# Mutating a minibinder against a TlpA family protein disulfide reductase

The target is a TlpA family protein disulfide reductase from Gammaproteobacteria.

Target sequence: MIKHKLITNLSVCLSLLFGSYAFAQKAPTFELPGDNKTINLKKLKGKVVYLDFWASWCAPCRKSFPWMNDMYSRYSDKNFSIIAVNLDASKSDAMKFLRGLPAKFDIAYDPDGIVASKYKLKVMPSSYLIDKNGALVFAHKGYREDDSNEIENKIRKLINSK

Starting binder sequence: DEEPDDPDWGAYILIGDQALYFRGRHLRRALRRLERVEREGTPEEYEALQRELAEEAAELAAQ

Structure prediction before any mutation:
């Protein structure tokens, strides 16, 4: 462990220069079909992005959609975007879900799970906050109503930062 | 084992070709096991975990 400790000490010095702030990982970029447009994460630099992964068969995914509509309504004119990435193999299943629960925000379709794999998705629902520089700064697994206020506070903080 | 139970916290764990539903402390434990096996485990340990989680999810659903 002596060389691990030496590397850790040198990495701690470098990490304090880069790792404390600069270890914000760049969010995996992607381009996906949406509804009547292409959704390209790289083109959203300058905006805070809330990224959600969902499928029509995922009951807890349904519970977050009203909250996401509310967040979109509150913040969409403040350099904030929401992308909900759908993982259904059939788009018709996603459309049935959306007819019952219309989204005010962008839907992107990932039927082959390629973008989900880039995010190493292991849990559904999962959501991520991506800052104005394209850095992945927060990840949230599963659904819990009590987390809604904390996540909104993070959105506001990111919107108001440089 | 003293993690607070949060029964409103729920998710599907995606493992192999399955999606297995857990809530509360069971979700938290299942996620820790998955994270450890992905970091340190063998493919055989991953397959064993998949079987164990599927059995556990089925037992919880029967309650």
């Amino acid at each position: 462990m002596i060389k691990h400790k030496l590397i850790t000490n040198l990495s701690v010095c470098l990490s304090l220069l880069f790792g404390s702030y600069a270890f914000a990982q760049k969010a995996p970029t992607f381009e996906l079909p949406g509804d009547n447009k292409t959704i390209n994460l790289k083109k959203l630099k300058g905006k805070v992005v809330y990224l959600d992964f969902w499928a029509s068969w995922c009951a807890p995914c349904r519970k977050s959609f009203p909250w996401m509509n509310d967040m979109y309504s509150r913040y969409s004119d403040k350099n904030f975007s929401i992308i909900a990435v759908n993982l259904d193999a059939s788009k018709s299943d996603a459309m049935k879900f959306l007819r019952g629960l219309p989204a005010k925000f962008d839907i992107a379709y990932d039927p082959d799970g390629i973008v989900a794999s880039k995010y190493k998705l292991k849990v559904m629902p999962s959501s991520y906050l991506i800052d104005k520089n394209g850095a992945l700064v927060f990840a949230h697994k599963g659904y819990r109503e009590d987390d809604s206020n904390e996540i909104e506070n993070k959105i506001r903080k990111l919107i108001n930062s440089k | 084992d003293e993690e607070p139970d949060d029964p409103d916290w729920g998710a599907y764990i995606l493992i192999g070709d399955q999606a297995l539903y857990f809530r509360g402390r069971h979700l938290r434990r299942a996620l820790r096991r998955l994270e450890r096996v992905e970091r340190e485990g063998t493919p055989e340990e991953y397959e064993a975990l998949q079987r164990e989680l599927a059995e556990e999810a089925a037992e919880l659903a029967a309650q």

Every structure and every effect on binding described here comes from computation, not experiment.

## Round 1: Y12W+L14I

The predicted effect of Y12W+L14I on binding is strongly unfavorable. Both positions lie on the binder's first strand. Tyr12 rests against target Trp57, Cys58 and Pro60, and Leu14 against target Leu121, Lys122 and Met124, while their backbones hydrogen-bond to those of Met124 and Lys122, respectively. The mutant cannot be placed reliably on the target. A larger ring or a branch near the backbone may spoil this fit, but the effects cannot be separated. The starting design remains the baseline.

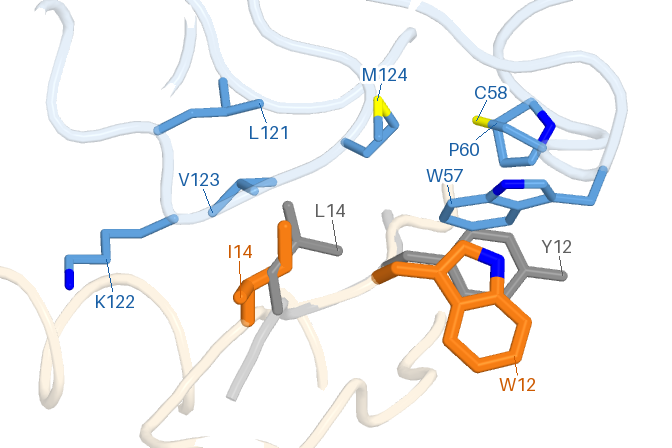
Y12W+L14I near target Trp57, Pro60, Lys122 and Met124, with old side chains gray, new ones orange and target residues blue. These views use one predicted model apiece and draw its polar contacts as dashes; the text counts only contacts that most of the models share.

## Round 2: A11V

With A11V, predicted binding deteriorates. Binder Ala11, on the first strand, only grazes target Val123, Met124 and Gly142. Valine makes fuller contact with Val123, but binder Trp9 loses its hydrogen bond to the target Lys141 backbone and its contact with Gly142, and binder Asp6 stops resting on target Arg144. The added bulk probably displaces the neighboring binder loop, and the mutation is dropped.

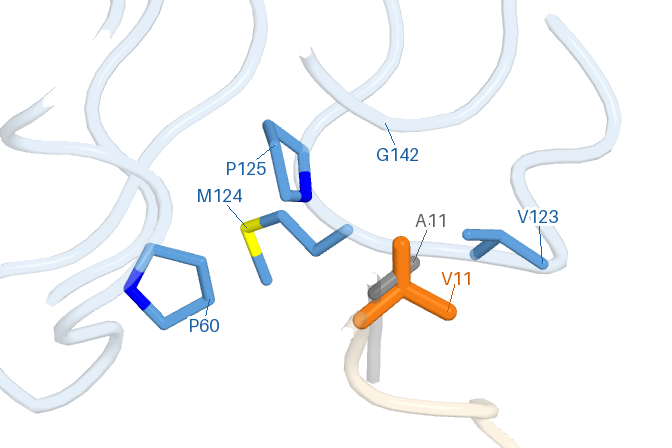
A11V among target Pro60, Val123, Met124, Pro125 and Gly142.

## Round 3: L31N

For the binder carrying L31N, modelled association is heavily disfavored relative to the baseline. Leu31 reaches from the binder's first helix to target Val123; with asparagine there, no dependable complex emerges. A polar amide is likely a poor partner for valine and may also unsettle the helix against the binder's own strands. Leucine stays.

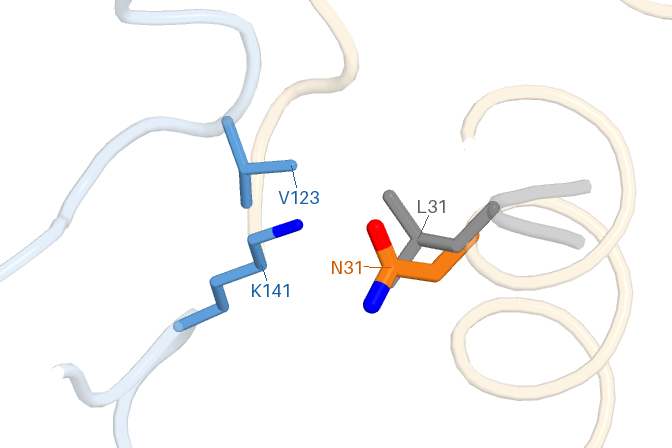
L31N beside target Val123 and Lys141.

## Round 4: I13V+E38V

Introducing I13V+E38V is expected to lower binding. On the binder's first strand, position 13 only brushes target Lys122 with either side chain. The clearer change is in the first helix, where Glu38 forms a salt bridge with that lysine. Val38 still touches it but cannot pair with its charge, which plausibly outweighs a new contact between binder Leu14 and target Val123. Neither mutation is tested alone, and neither is kept.

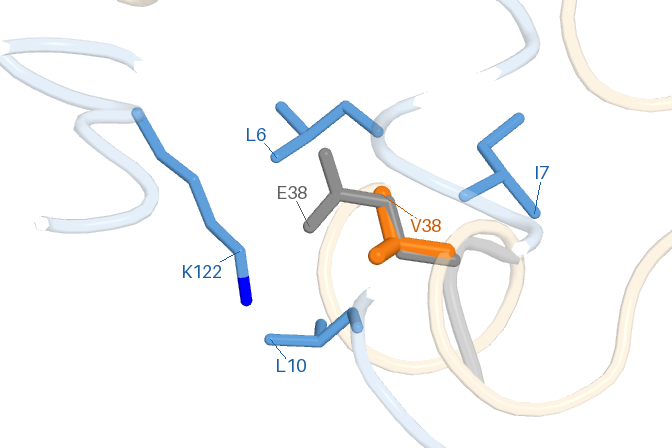
E38V, with the old binder laid onto the new pose, and target Leu6, Ile7, Leu10 and Lys122.

## Round 5: A19V+L31R

If you make A19V+L31R, computed binding goes down sharply. In the baseline, Ala19 on the binder's second strand meets target Trp57, and binder Leu31 meets target Val123. The mutant has no trustworthy bound structure to inspect. Given L31N, the suspect is another polar group at position 31, though Val19 may contribute. The pair is discarded.

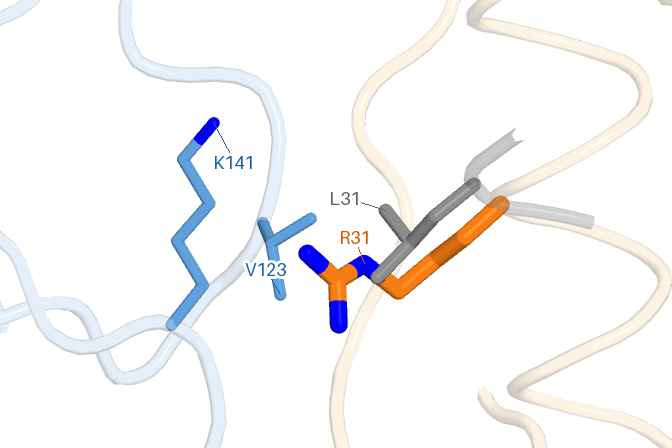
L31R beside target Val123 and Lys141.

## Round 6: L14Y

The model says L14Y weakens the interface. Tyrosine keeps the leucine's contacts, including the backbone hydrogen bond to target Lys122, and also reaches target Trp57. However, binder Leu31 comes away from target Val123. Accommodating the ring on the strand seems to cost packing at the helix, and the baseline keeps Leu14.

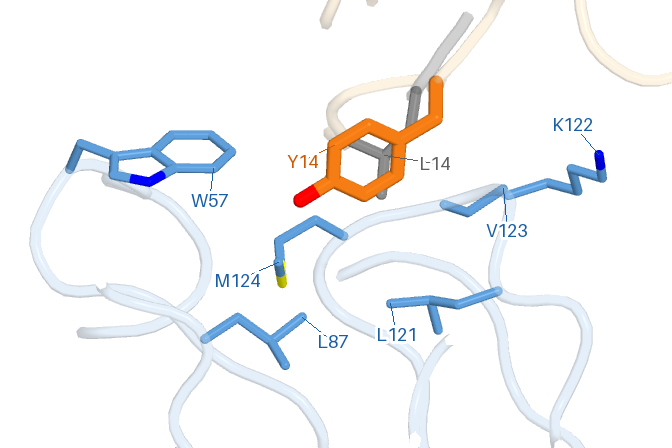
L14Y among target Trp57, Leu121, Lys122, Val123 and Met124.

## Round 7: D8P

The computed effect of D8P on binding is unfavorable. Binder Asp8 sits in a loop, skimming target Tyr143 and Arg144, whereas proline skims target Lys63. The larger changes are next door: binder Asp6 loses its packing and salt bridge with Arg144, and binder Trp9 its hydrogen bond to target Lys141. Proline's restricted backbone probably reshapes the loop. Asp8 is retained.

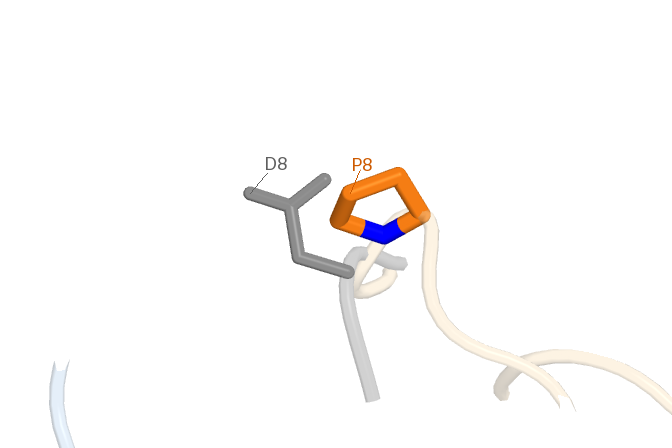
D8P, with no target residue close enough to be drawn.

## Round 8: A19R

With A19R, predicted binding improves. This second-strand position lies against target Trp57 before and after. Arginine could cover more of the indole than a methyl group does, but the contacts do not establish the reason. The only new one puts binder Asp6 near the like charge of target Asp146, hardly an advantage. A19R enters the baseline.

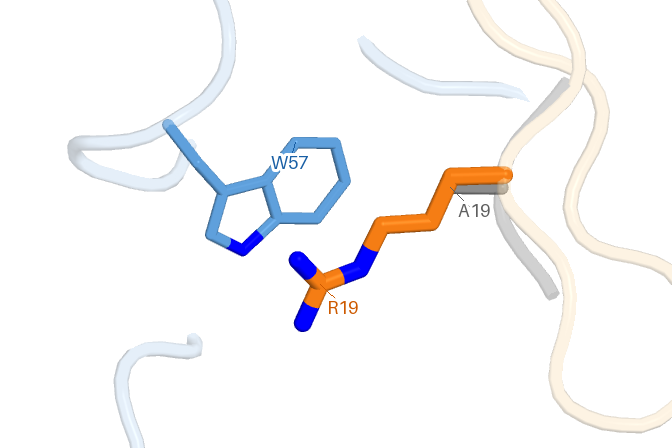
A19R beside target Trp57.

## Round 9: W9Y+E38D

For the binder carrying W9Y+E38D, modelled association is favored over the baseline. In the binder loop, Tyr9 does what tryptophan did, hydrogen-bonding to the target Lys141 backbone and lying against target Gly142 and Arg144. In the helix, binder Asp38 preserves the packing and salt bridge with target Lys122. Both side chains shrink while keeping their aromatic or acidic character, and the unchanged contacts leave the gain unexplained. Both mutations are carried forward.

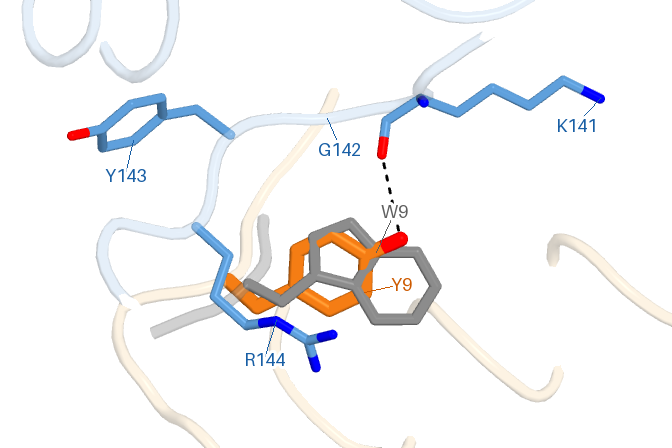
W9Y alongside target Lys141, Gly142, Tyr143 and Arg144.

## Round 10: D6Q+R19Y

Introducing D6Q+R19Y is predicted to lower binding greatly. Gln6 in the binder loop trades a salt bridge with target Arg144 for a hydrogen bond. Binder Tyr19 keeps target Trp57 and adds Met124, but packing is lost between binder Leu14 and target Leu121, and between binder Asp38 and target Lys122. The ring may crowd this end of the interface, although either mutation could be responsible. Neither is adopted.

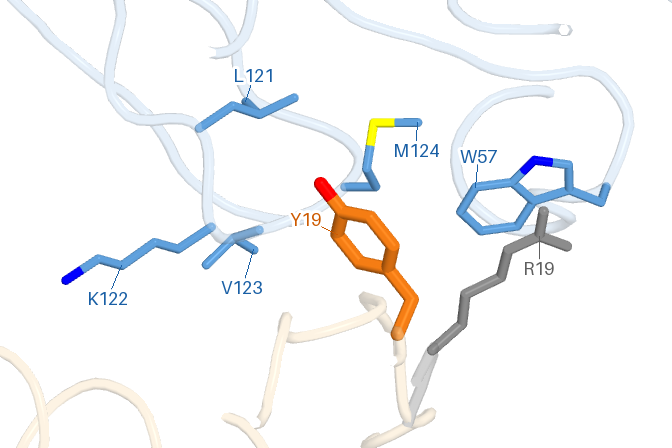
R19Y near target Trp57, Leu121, Lys122 and Met124.

## Round 11: L31F+L34K

Make L31F+L34K, and expected binding falls steeply. Both leucines belong to the binder's first helix, with Leu31 against target Val123 and Leu34 at the fringe of target Lys122 and Val123. The mutant's placement is too uncertain to read contacts from. Phenylalanine may be too bulky, or lysine may be unwelcome in a greasy patch beside Lys122. Both leucines stay.

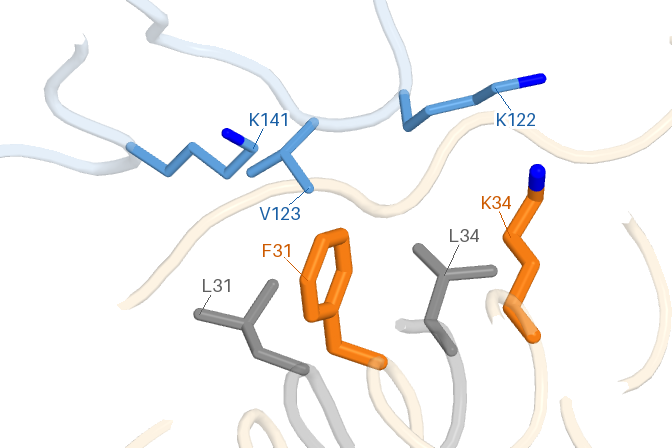
L31F+L34K near target Lys122, Val123 and Lys141.

## Round 12: Y9E+R28L

The modelled effect of Y9E+R28L on binding is severely unfavorable. Binder Glu9 gives up the tyrosine's packing and its hydrogen bond to target Lys141, leaving only glancing contact with target Tyr143 and Arg144. Leu28 removes a positive charge near Arg144 from the binder's first helix but finds no stable partner, and binder Asp38 loses packing against target Lys122. Loss of the aromatic ring is the likeliest cause, though it is not isolated. The baseline is unchanged.

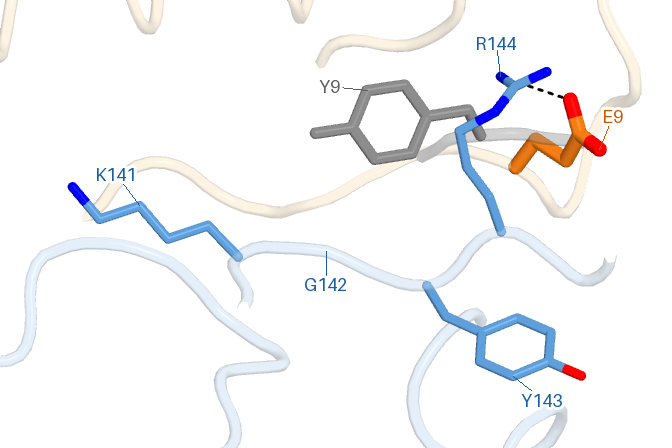
Y9E alongside target Lys141, Gly142, Tyr143 and Arg144.

## Round 13: G10E

The takeaway for G10E is that predicted binding improves. Gly10, on the binder's first strand, offers only a backbone hydrogen bond to target Tyr143. Glutamate keeps it, lays its side chain against target Pro60 and Tyr143, and forms a salt bridge with target Lys63. A short aliphatic stem with a charged tip appears to suit this spot, even though binder Leu14 and Tyr21 lose contact with target Leu121 and Pro60, respectively. G10E joins the baseline.

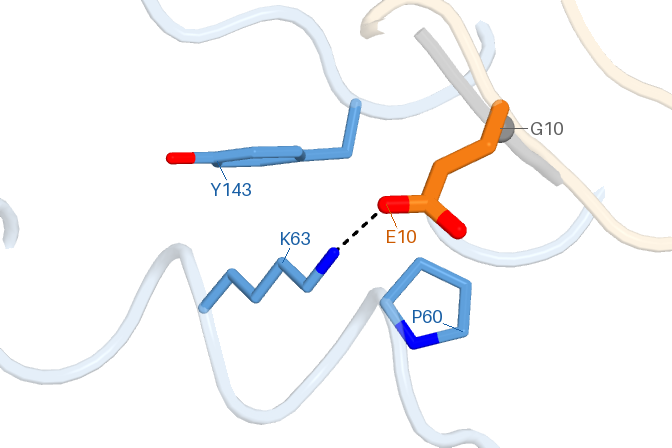
G10E among target Pro60, Lys63 and Tyr143.

## Round 14: E35D

For the binder carrying E35D, computed association is on par with the baseline. Neither acid at this first-helix position holds a persistent target contact in this comparison, which may be why shortening it matters little. Binder Leu14 regains target Leu121 without evident benefit, and Glu35 stays.

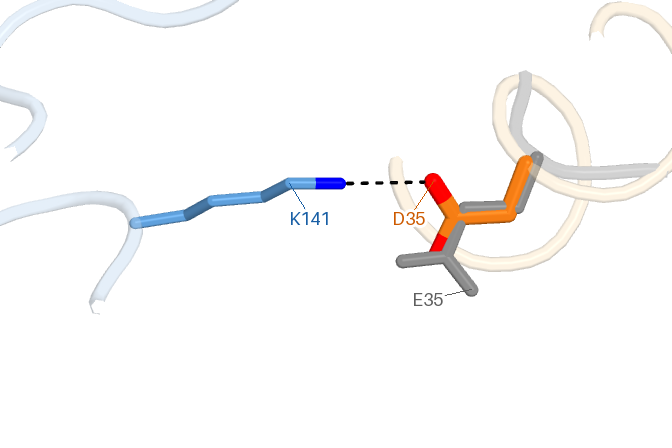
E35D near target Lys141.

## Round 15: R19P

Introducing R19P is expected to leave binding intact. Proline on the second strand still meets target Trp57, and binder Leu14 picks up target Leu121 and Val123. Arginine's charge and length therefore seem dispensable: proline's ring may serve as well against the indole, or the Leu14 contacts may compensate. With no clear gain, the baseline keeps Arg19.

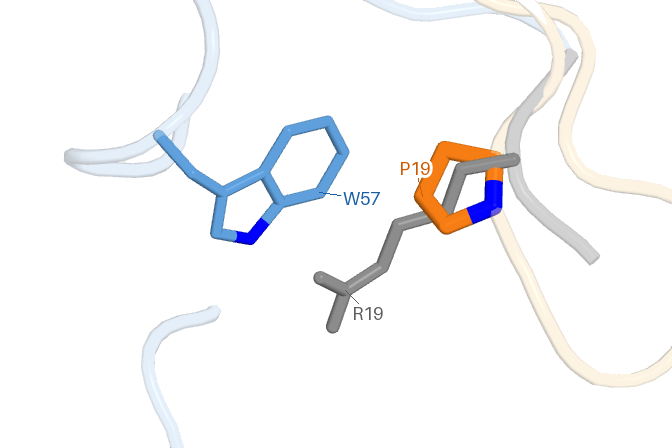
R19P beside target Trp57.

## Round 16: D6K+A11G

If you make D6K+A11G, predicted binding goes up. Binder Lys6 still leans on target Arg144, but a salt bridge has become a pairing of like charges. Binder Asp8 takes over that bridge and settles against the arginine, albeit near target Asp146, while binder Arg28 is no longer close to Arg144. On the strand, binder Gly11 makes only light contact, as alanine did. Removing the methyl may give the loop room to adjust, consistent with A11V, but neither mutation can be credited alone. Both are kept.

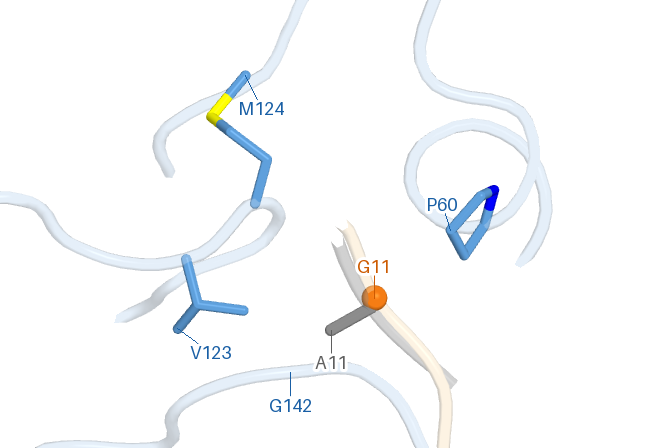
A11G among target Pro60, Val123, Met124 and Gly142.

## Round 17: E10W+R19I

In the model, E10W+R19I weakens the interface. Binder Trp10 keeps the backbone hydrogen bond and spreads over target Ala59, Pro60, Lys63 and Tyr143, but forfeits the salt bridge to Lys63. Binder Ile19 still touches target Trp57, while binder Tyr9 loses packing against target Lys141. Extra surface probably fails to replace the charge pair, though isoleucine may share the blame. The pair is dropped.

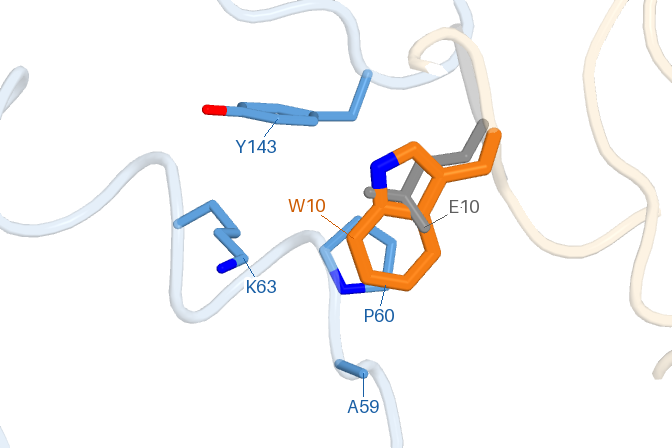
E10W among target Ala59, Pro60, Lys63 and Tyr143.

## The final design

The best design is the baseline from round 16, carrying D6K+W9Y+G10E+A11G+A19R+E38D. Its predicted binding is far better than that of the starting design, and its interface is modelled with confidence.

Final binder sequence: DEEPDKPDYEGYILIGDQRLYFRGRHLRRALRRLERVDREGTPEEYEALQRELAEEAAELAAQ

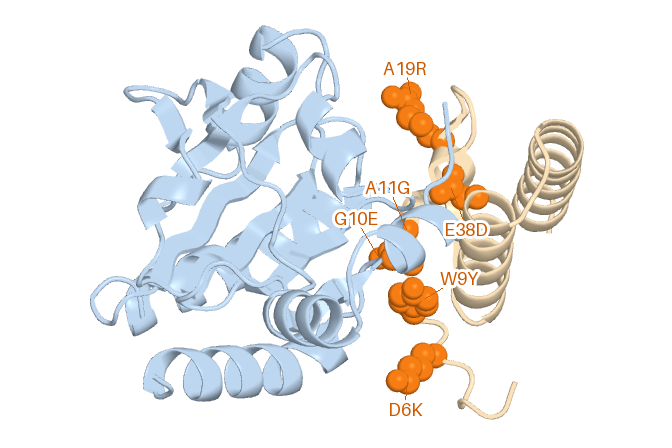
The whole final complex, with the target pale blue, the binder pale orange and side chains that differ from the start as orange spheres.

## What this target wants from a binder

The predictions favor a strand whose backbone, at binder positions 10, 12 and 14, hydrogen-bonds to target Tyr143, Met124 and Lys122. Along it, they favor glutamate at 10 to reach target Lys63, a very small residue at 11, tyrosine at 12 against target Trp57, Cys58 and Pro60, and leucine at 14. On the second strand, arginine and proline do about equally well at 19 against Trp57.

In the binder loop, the models prefer an aromatic residue at 9 over target Gly142 and Arg144, with an acid at 6 or 8 to pair with that arginine. In the helix, they prefer leucine at 31 against target Val123 and an acid at 38 for target Lys122. In the final complex, binder Leu34 also meets Lys122, and binder Glu35 pairs with target Lys141.

The predictions argue against a polar residue at 31, proline at 8 and added bulk at 11 or 14. Paired mutations also caution, less directly, against removing the ring at 9 or the acids at 10 and 38. Larger side chains often gain a local contact while costing one elsewhere, so each is best judged across the whole interface.